Nanobody design against a Burkholderiales TIGR01244 family phosphatase

The target is a TIGR01244 family phosphatase from Burkholderiales, possibly a single domain of it: MTDSLRCERIDDDLAITGQLVPQALAAVAAAGFRAVINNRPDHEGGAAQPTSDEIEQAARAAGLDYRWVPVPPSGHTLQQAQAMARAVAELPKPVLAFCRTGRRSAALHRLGQDRS

The starting binder is a nanobody, numbered sequentially along its chain rather than by an antibody scheme: QVQLVESGGGLVQAGASLRLSCAASGSLLSLPGHVMGWYRQAPGKQRELVAAINEGRGTINYADSVKGRFTISRDRAKNMVYLQMNSLKPEDTAVYYCNFGVMGRGVLTTSWGQGTQVTVSS

Here is the predicted structure of the unmutated complex.
Amino acid sequence: MTDSLRCERIDDDLAITGQLVPQALAAVAAAGFRAVINNRPDHEGGAAQPTSDEIEQAARAAGLDYRWVPVPPSGHTLQQAQAMARAVAELPKPVLAFCRTGRRSAALHRLGQDRS
Amino acid sequence: QVQLVESGGGLVQAGASLRLSCAASGSLLSLPGHVMGWYRQAPGKQRELVAAINEGRGTINYADSVKGRFTISRDRAKNMVYLQMNSLKPEDTAVYYCNFGVMGRGVLTTSWGQGTQVTVSS
């Protein structure tokens, strides 16, 4: 059985992707990622969106560290950018970050790097 | 693509040992940075990590629940991955899956074997 997941490498330590489902976390770990960052607020996509708790449980079962740094689609704050930078610095690498499409995760990472 | 075939499962008493084997084949095995390992799944539960070897980083990772009891190893010449399971507990009862994973050119690819049943009776 073979599964594929589209993701984009941002740098040596971080890749981004769109919304993960709990069943995908084993595949994330199997590909060599060590941690997942969730940048999506709960309930943004309604009942069909897995909650942060559901993703965390699946991530930990797969042997992945997990951090939730939610950022709404309307924009982000400096504190959210700082929280993202801390998460990337603290978590074991490589890290896979996600939101609905991955764009917020990429933008937040760039902003955090600029303030280091 | 990678094909994975597990063997070595069975029914044993608590405290016993088993050795699982995984025969791997396929062109993706030549890619640097791939990961091979073992996951397990009990009925009604999520598939969980048991042990993995990350070829690119040169690291081995174990689930906390198996540390000190299980050992993963690999014979690259034979394309075999092994899981030595000592001091087995009823909680270790599950289907054990060999897996392969790699990230290349923006695509994360994973492969799983069909699984081998391990049952540990008290």
């Amino acid at each position: 059985m073979t599964d594929s997941l589209r993701c984009e490498r941002i740098d040596d330590d971080l890749a981004i992707t769109g919304q993960l489902v709990p069943q995908a976390l084993a595949a994330v770990a199997a590909a060599g990622f060590r941690a997942v960052i969730n940048n999506r607020p709960d309930h943004e996509g309604g009942a069909a969106q897995p909650t942060s708790d559901e993703i965390e449980q699946a991530a930990r079962a797969a042997g992945l560290d997990y951090r939730w740094v939610p950022v709404p689609p309307s924009g982000h704050t400096l504190q959210q950018a700082q929280a993202m930078a801390r998460a990337v610095a603290e978590l074991p690498k490589p890290v896979l970050a996600f939101c609905r499409t991955g764009r917020r995760s990429a933008a937040l990472h760039r902003l955090g790097q600029d303030r280091s | 693509q990678v094909q994975l075939v597990e063997s070595g499962g069975g029914l044993v008493q608590a405290g016993a040992s088993l050795r699982l084997s995984c025969a791997a084949s396929g062109s993706l095995l030549s890619l640097p940075g791939h990961v091979m390992g073992w996951y397990r799944q009990a009925p009604g539960k999520q598939r969980e990590l048991v042990a993995a070897i990350n070829e690119g980083r040169g690291t081995i990772n174990y689930a906390d629940s198996v540390k000190g009891r299980f050992t993963i190893s690999r014979d690259r010449a034979k394309n075999m991955v092994y899981l030595q399971m000592n001091s087995l507990k009823p909680e270790d009862t599950a289907v054990y899956y060999c897996n392969f994973g790699v990230m290349g050119r923006g695509v994360l690819t994973t492969s799983w074997g069909q699984g081998t049943q391990v049952t540990v009776s008290s």

All structures and binding effects here are model predictions, and experiments might show something different.

The first variant makes the swap R57G in the binder's CDR2, and predicted affinity decreases. The arginine lies against the target's loop residue P94, whereas the glycine variant cannot be placed on the target with confidence. Glycine has no side chain and frees the backbone, so a looser CDR2 is one possible cause. The starting design remains the current lead.

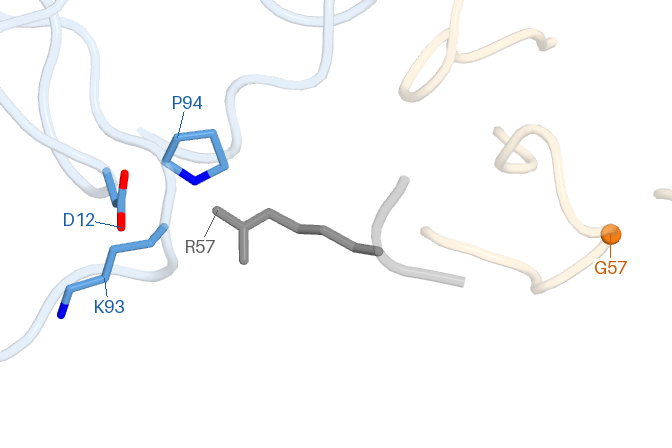
R57G laid onto the starting design's pose near target D12, K93 and P94, with the old side chain gray, the new one orange and target residues blue. Only one of the repeated predictions is pictured each time, with dashes for its possible hydrogen bonds; the text follows the consensus of the predictions, so the two can differ.

With T110V in CDR3, the nanobody is predicted to bind much more tightly. The threonine makes a backbone hydrogen bond with the target's D3 and rests against its A27. Valine keeps both and also reaches A30 and A31 on the same target helix. The two side chains have nearly the same shape, but valine has a methyl in place of the hydroxyl, which probably suits this nonpolar patch of alanines. Elsewhere, binder Y39 gains contact with target A30 and a hydrogen bond to its backbone, and binder V107 meets target L5, while binder S111 loses its hydrogen bond to target T2. This variant becomes the current lead.

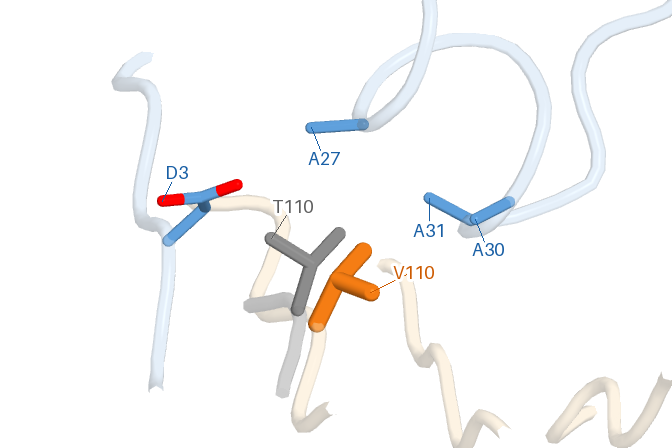
T110V with target D3, A27, A30 and A31.

The predicted effect of V110N/S111N, a pair of CDR3 swaps, is strongly negative. In the current lead, V110 covers the target's alanine patch and S111 only grazes target M1 and T2. The variant has no reliable pose. A polar amide among the alanines is a plausible cause, but the two swaps are not tested separately, and neither is kept.

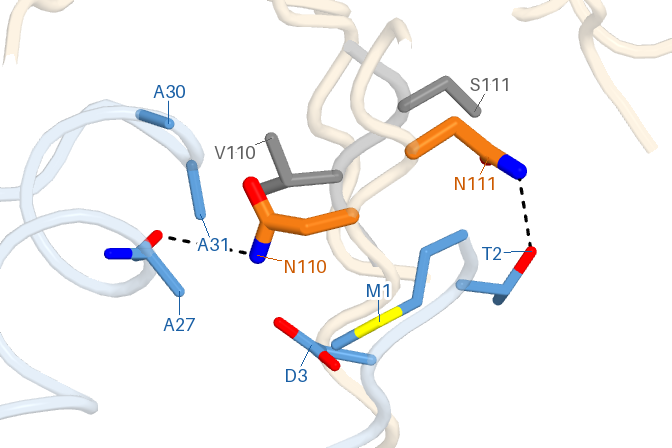
V110N/S111N with target M1, T2, D3, A27, A30 and A31.

M103F, also in CDR3, increases predicted affinity. The methionine sits against the target's C7, R9 and F33, and phenylalanine holds those contacts while extending to A15. A broad, rigid ring may fill this largely nonpolar site better than a flexible chain does. Binder L108 also picks up target A27 and V28, and binder Y39 reaches target A62, although binder V107 draws back from target L5 and R6. The swap joins T110V in the current lead.

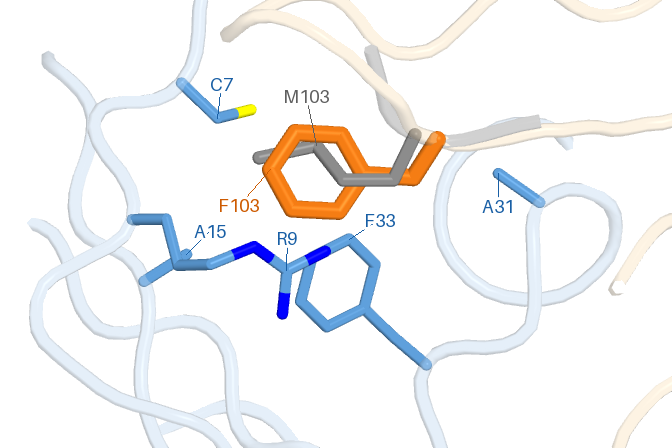
M103F with target C7, R9, A15, A31 and F33.

The CDR3 swap V102G makes the nanobody far less likely to bind, by the model. Valine only brushes the target's A31, and glycine has no consistent contact at all. The larger losses are in the binder's framework, where Y39 comes away from target A26 and A62 and Q46 from target A58. A restored hydrogen bond from binder S111 to target T2 does not compensate. V102 may therefore matter mostly for supporting the loop's shape, and it stays.

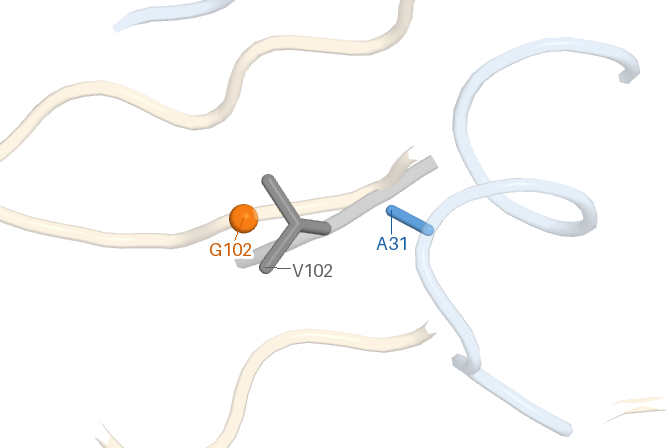
V102G with target A31.

Combining V107E/V110L in CDR3 is predicted to be very harmful. Binder V107 runs lightly along the target from S4 to C7, and V110 fits against A27, A30 and A31. After the swaps, the model cannot settle on a binding position. Leucine may be too long for the alanine patch, or glutamate may favor the extended backbone less than valine does. The result cannot separate these ideas, and the current lead stands.

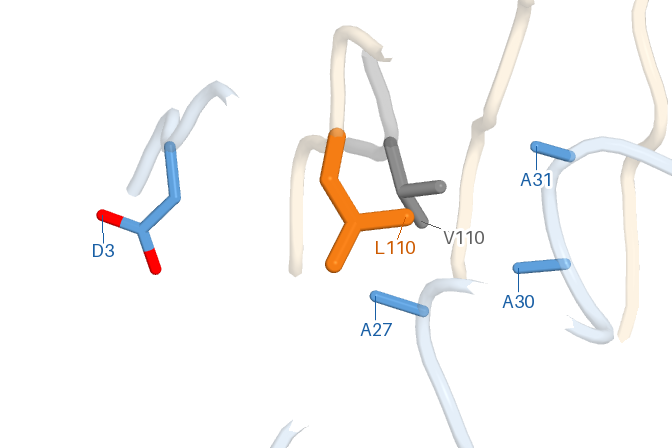
The V110L swap with target D3, A27, A30 and A31.

G106R in CDR3 leaves predicted affinity about the same. Glycine and arginine make the same backbone hydrogen bond with the target's C7, and the long new side chain finds no partner of its own. Binder F103 and R105 gain backbone hydrogen bonds with target R9, to no evident benefit. The position can evidently hold a large side chain, but the swap is not carried forward.

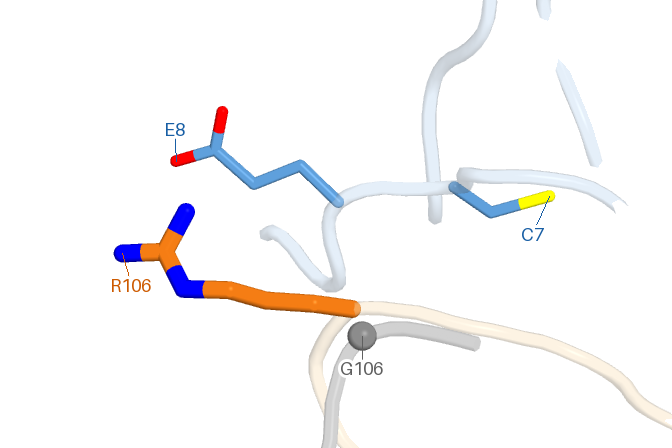
G106R with target C7 and E8.

The variant L28G/L108I is predicted to bind more tightly. Binder position 28, in CDR1, has no lasting contact with the target as either residue. In CDR3, isoleucine 108 keeps leucine's backbone hydrogen bond with target L5 and its contacts with L5, C7, V28, A31 and F33, giving up only A27. Side chains branched next to the backbone favor strand conformations, which could help here, but the contacts show no clear gain and neither swap can be credited alone. Both enter the current lead.

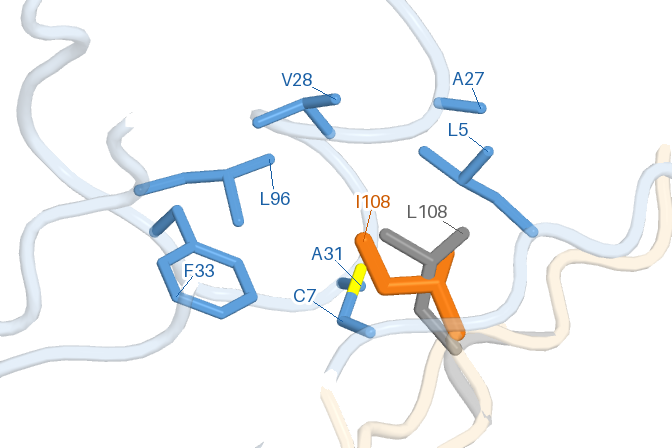
The L108I swap with target L5, C7, A27, V28, A31, F33 and L96.

Predicted affinity drops sharply with N61F/G101I. Binder N61, in CDR2, lies at the edge of contact with the target's R34, and G101, in CDR3, just skims target A30 and A31. With both enlarged, no dependable pose emerges. Isoleucine may lack room so close to the target helix, though the phenylalanine could contribute too. Both swaps are dropped.

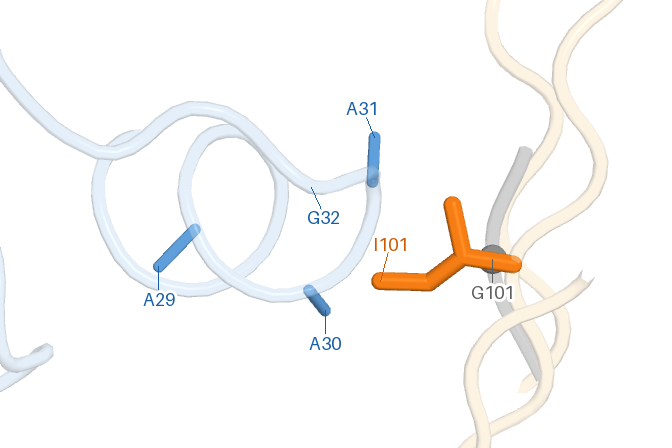
G101I laid onto the current lead's pose, with target A29, A30, A31 and G32.

For G106F/S111Q in CDR3, the predicted effect is large and negative. Phenylalanine keeps the backbone hydrogen bond with target C7, and glutamine turns a faint contact with target T2 into a closer one with a hydrogen bond. Binder V35 gains target A31, and binder R57 engages target D12 and P94. However, binder F103 and I108 both lose target C7, and binder Y39 loses target A62. The loosened nonpolar core may outweigh the gains at the edges, although which swap causes it is unknown. The current lead is unchanged.

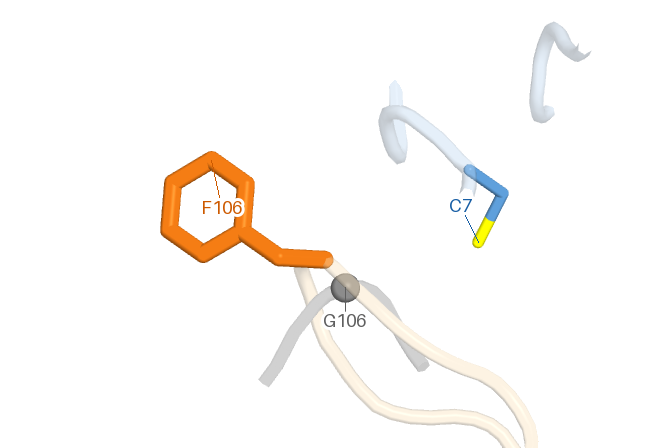
The G106F swap with target C7.

V110T, which restores the starting residue, is predicted to weaken binding. Threonine keeps the backbone hydrogen bond with target D3 and still touches A27, but no longer covers A30 and A31. It adds a hydrogen bond to the backbone of target A27, and binder S111 bonds to target T2 again. These polar contacts seem to be worth less than the nonpolar fit they replace, in agreement with the earlier swap in the other direction. Valine stays.

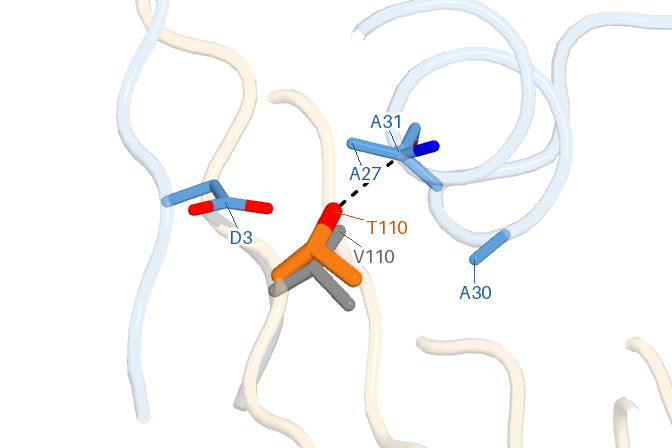
V110T with target D3, A27, A30 and A31.

N54D in CDR2 is predicted to be harmless, with no real gain either. Asparagine and aspartate are similar in size, and each makes only glancing contact with the target's G32. The added negative charge appears to matter little at this rim of the interface, and the current lead keeps asparagine.

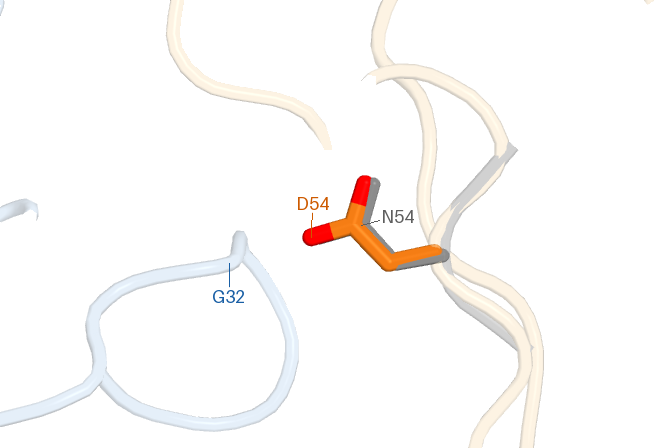
N54D with target G32.

With F103V/G106M in CDR3, the nanobody is predicted to bind much more weakly. Phenylalanine spans the target's C7, R9, A15 and F33, whereas valine lies against A31 and F33 and holds R9 only by a backbone hydrogen bond. Methionine 106 retains the backbone bond with target C7. The rest of the binder shifts, with V35 and Y39 gaining contacts around the end of the target's alanine-rich helix, Y39 and L49 leaving target A62, and I108 leaving target C7. Valine is probably too small for the site, but methionine may share the blame. Neither swap is kept.

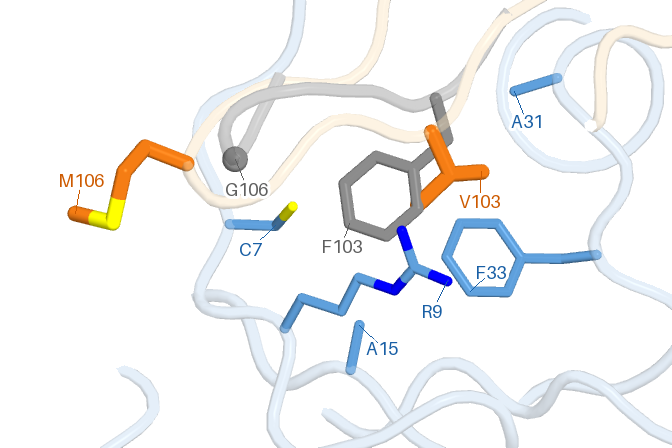
F103V/G106M with target C7, R9, A15, A31 and F33.

The single swap G106S decreases predicted affinity. The backbone hydrogen bond with target C7 survives, binder F103 and G104 add backbone hydrogen bonds to target R9, and binder W112 settles against target M1. The contacts do not explain the loss, and neither does a simple need for glycine, since arginine is tolerated here. The current lead retains G106.

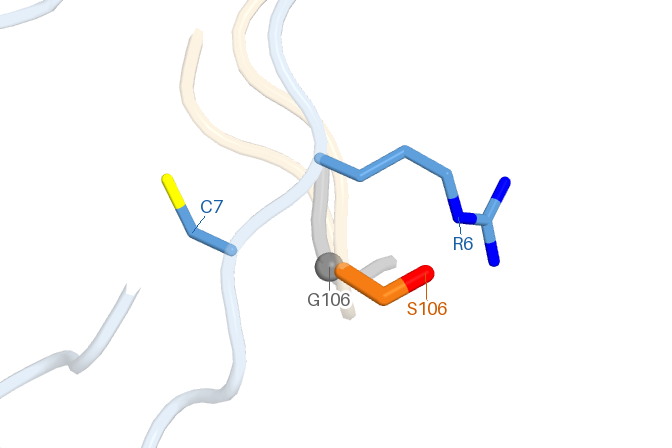
G106S with target R6 and C7.

R57I/S111T has essentially no predicted effect. In the current lead, binder R57 only grazes the target's K93 and P94, and isoleucine makes no regular contact. Threonine 111 touches target M1 and T2 as lightly as serine does. The arginine side chain thus looks dispensable in this design, which suggests that the earlier R57G result reflects glycine's flexibility or the different background. The swaps are not adopted.

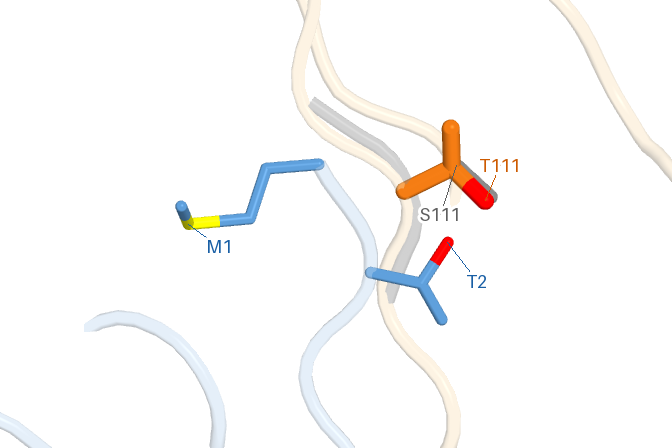
The S111T swap with target M1 and T2.

By the model, G101E in CDR3 is far less likely to bind than the current lead. Glycine sits just off the target's A30 and A31, and with glutamate the complex has no trustworthy pose. Both this charged side chain and the nonpolar isoleucine tried earlier in a pair fare badly, so lack of space is the simplest inference. Burying a charge against alanines could add to the cost. Glycine stays.

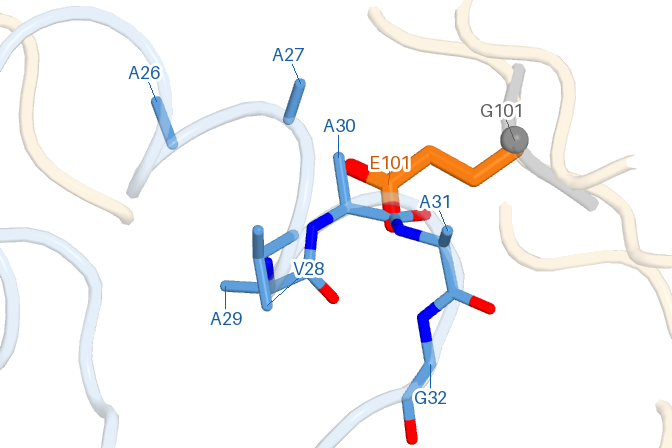
G101E laid onto the current lead's pose, with target residues A26 through G32.

I108Y in CDR3 brings a large fall in predicted affinity. Isoleucine pairs its backbone with target L5 and nests among L5, C7, V28, A31 and F33, between the target's strand and helix. The model cannot position the tyrosine variant with any certainty. A groove that accepts leucine and isoleucine is probably too tight for a ring tipped with a hydroxyl, and the swap is discarded.

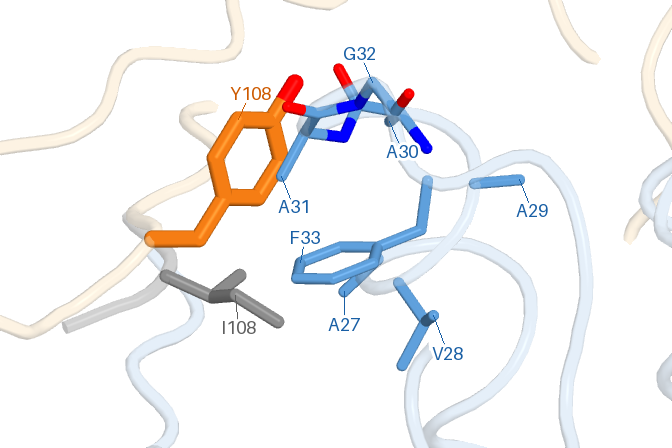
I108Y laid onto the current lead's pose, with target residues A27 through F33.

The predicted effect of T109G in CDR3 is strongly negative. Threonine has only light contact with the target's T2, D3 and S4, and glycine keeps just a trace of that with D3. Next door, binder V110 loses target A31. These small changes hardly account for so large an effect. Threonine favors an extended backbone, so it may steady the strand that presents I108 and V110. The current lead keeps it.

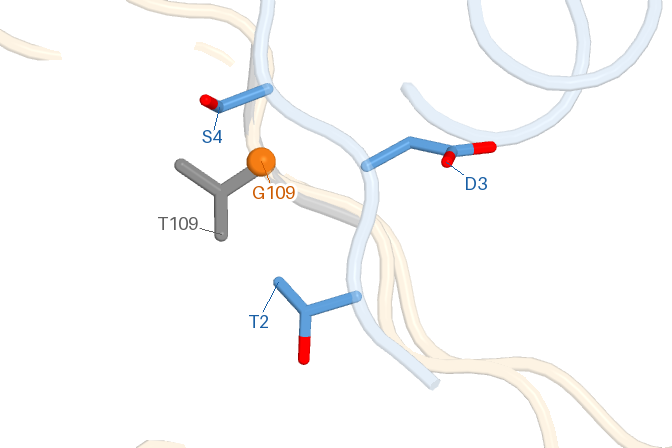
T109G with target T2, D3 and S4.

The best design overall carries L28G/M103F/L108I/T110V. It has a confidently modelled interface and is predicted to bind much more tightly than the starting nanobody.

Its sequence is: QVQLVESGGGLVQAGASLRLSCAASGSGLSLPGHVMGWYRQAPGKQRELVAAINEGRGTINYADSVKGRFTISRDRAKNMVYLQMNSLKPEDTAVYYCNFGVFGRGVITVSWGQGTQVTVSS

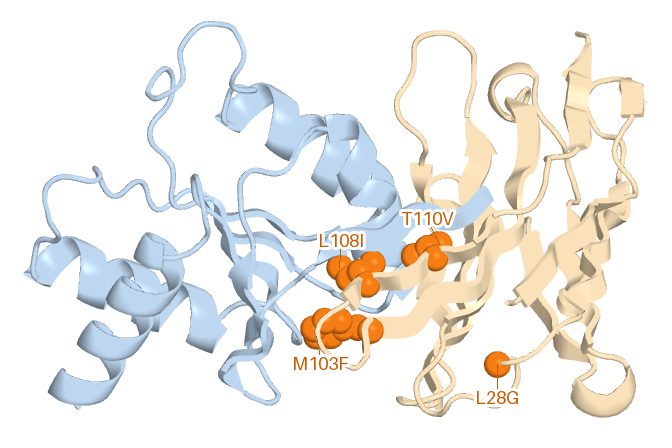
The whole final complex, with the target pale blue, the binder pale orange and the side chains that differ from the start as orange spheres.

Against this target, the predictions favor a CDR3 that runs alongside the N-terminal segment like an extra strand, with binder G106, I108, V110 and the following framework residue W112 making backbone hydrogen bonds to target C7, L5, D3 and M1. Nonpolar side chains of the right size complete the fit: an aromatic ring at 103 against target C7, R9, A15 and F33, a branched aliphatic residue at 108 in the groove by V28, and valine at 110 on A27, A30 and A31. The framework supplies the rest, with binder Y39, R47 and W112 on the target helix around A26 and A30, and binder Q46, E48 and L49 along target A58 to G63. Those framework positions are not varied here.

The predictions also favor keeping glycine at binder positions 101 and 106, although arginine is tolerated at 106, and keeping V102 and T109 despite their light contacts. Swaps at 54, 57 and 111 offer no predicted gain. The things to avoid are added bulk at 101, tyrosine at 108, polar residues at 110, glycine at 57, 102 or 109, and extra hydrogen bonds at the edge of the interface that come at the expense of its nonpolar core.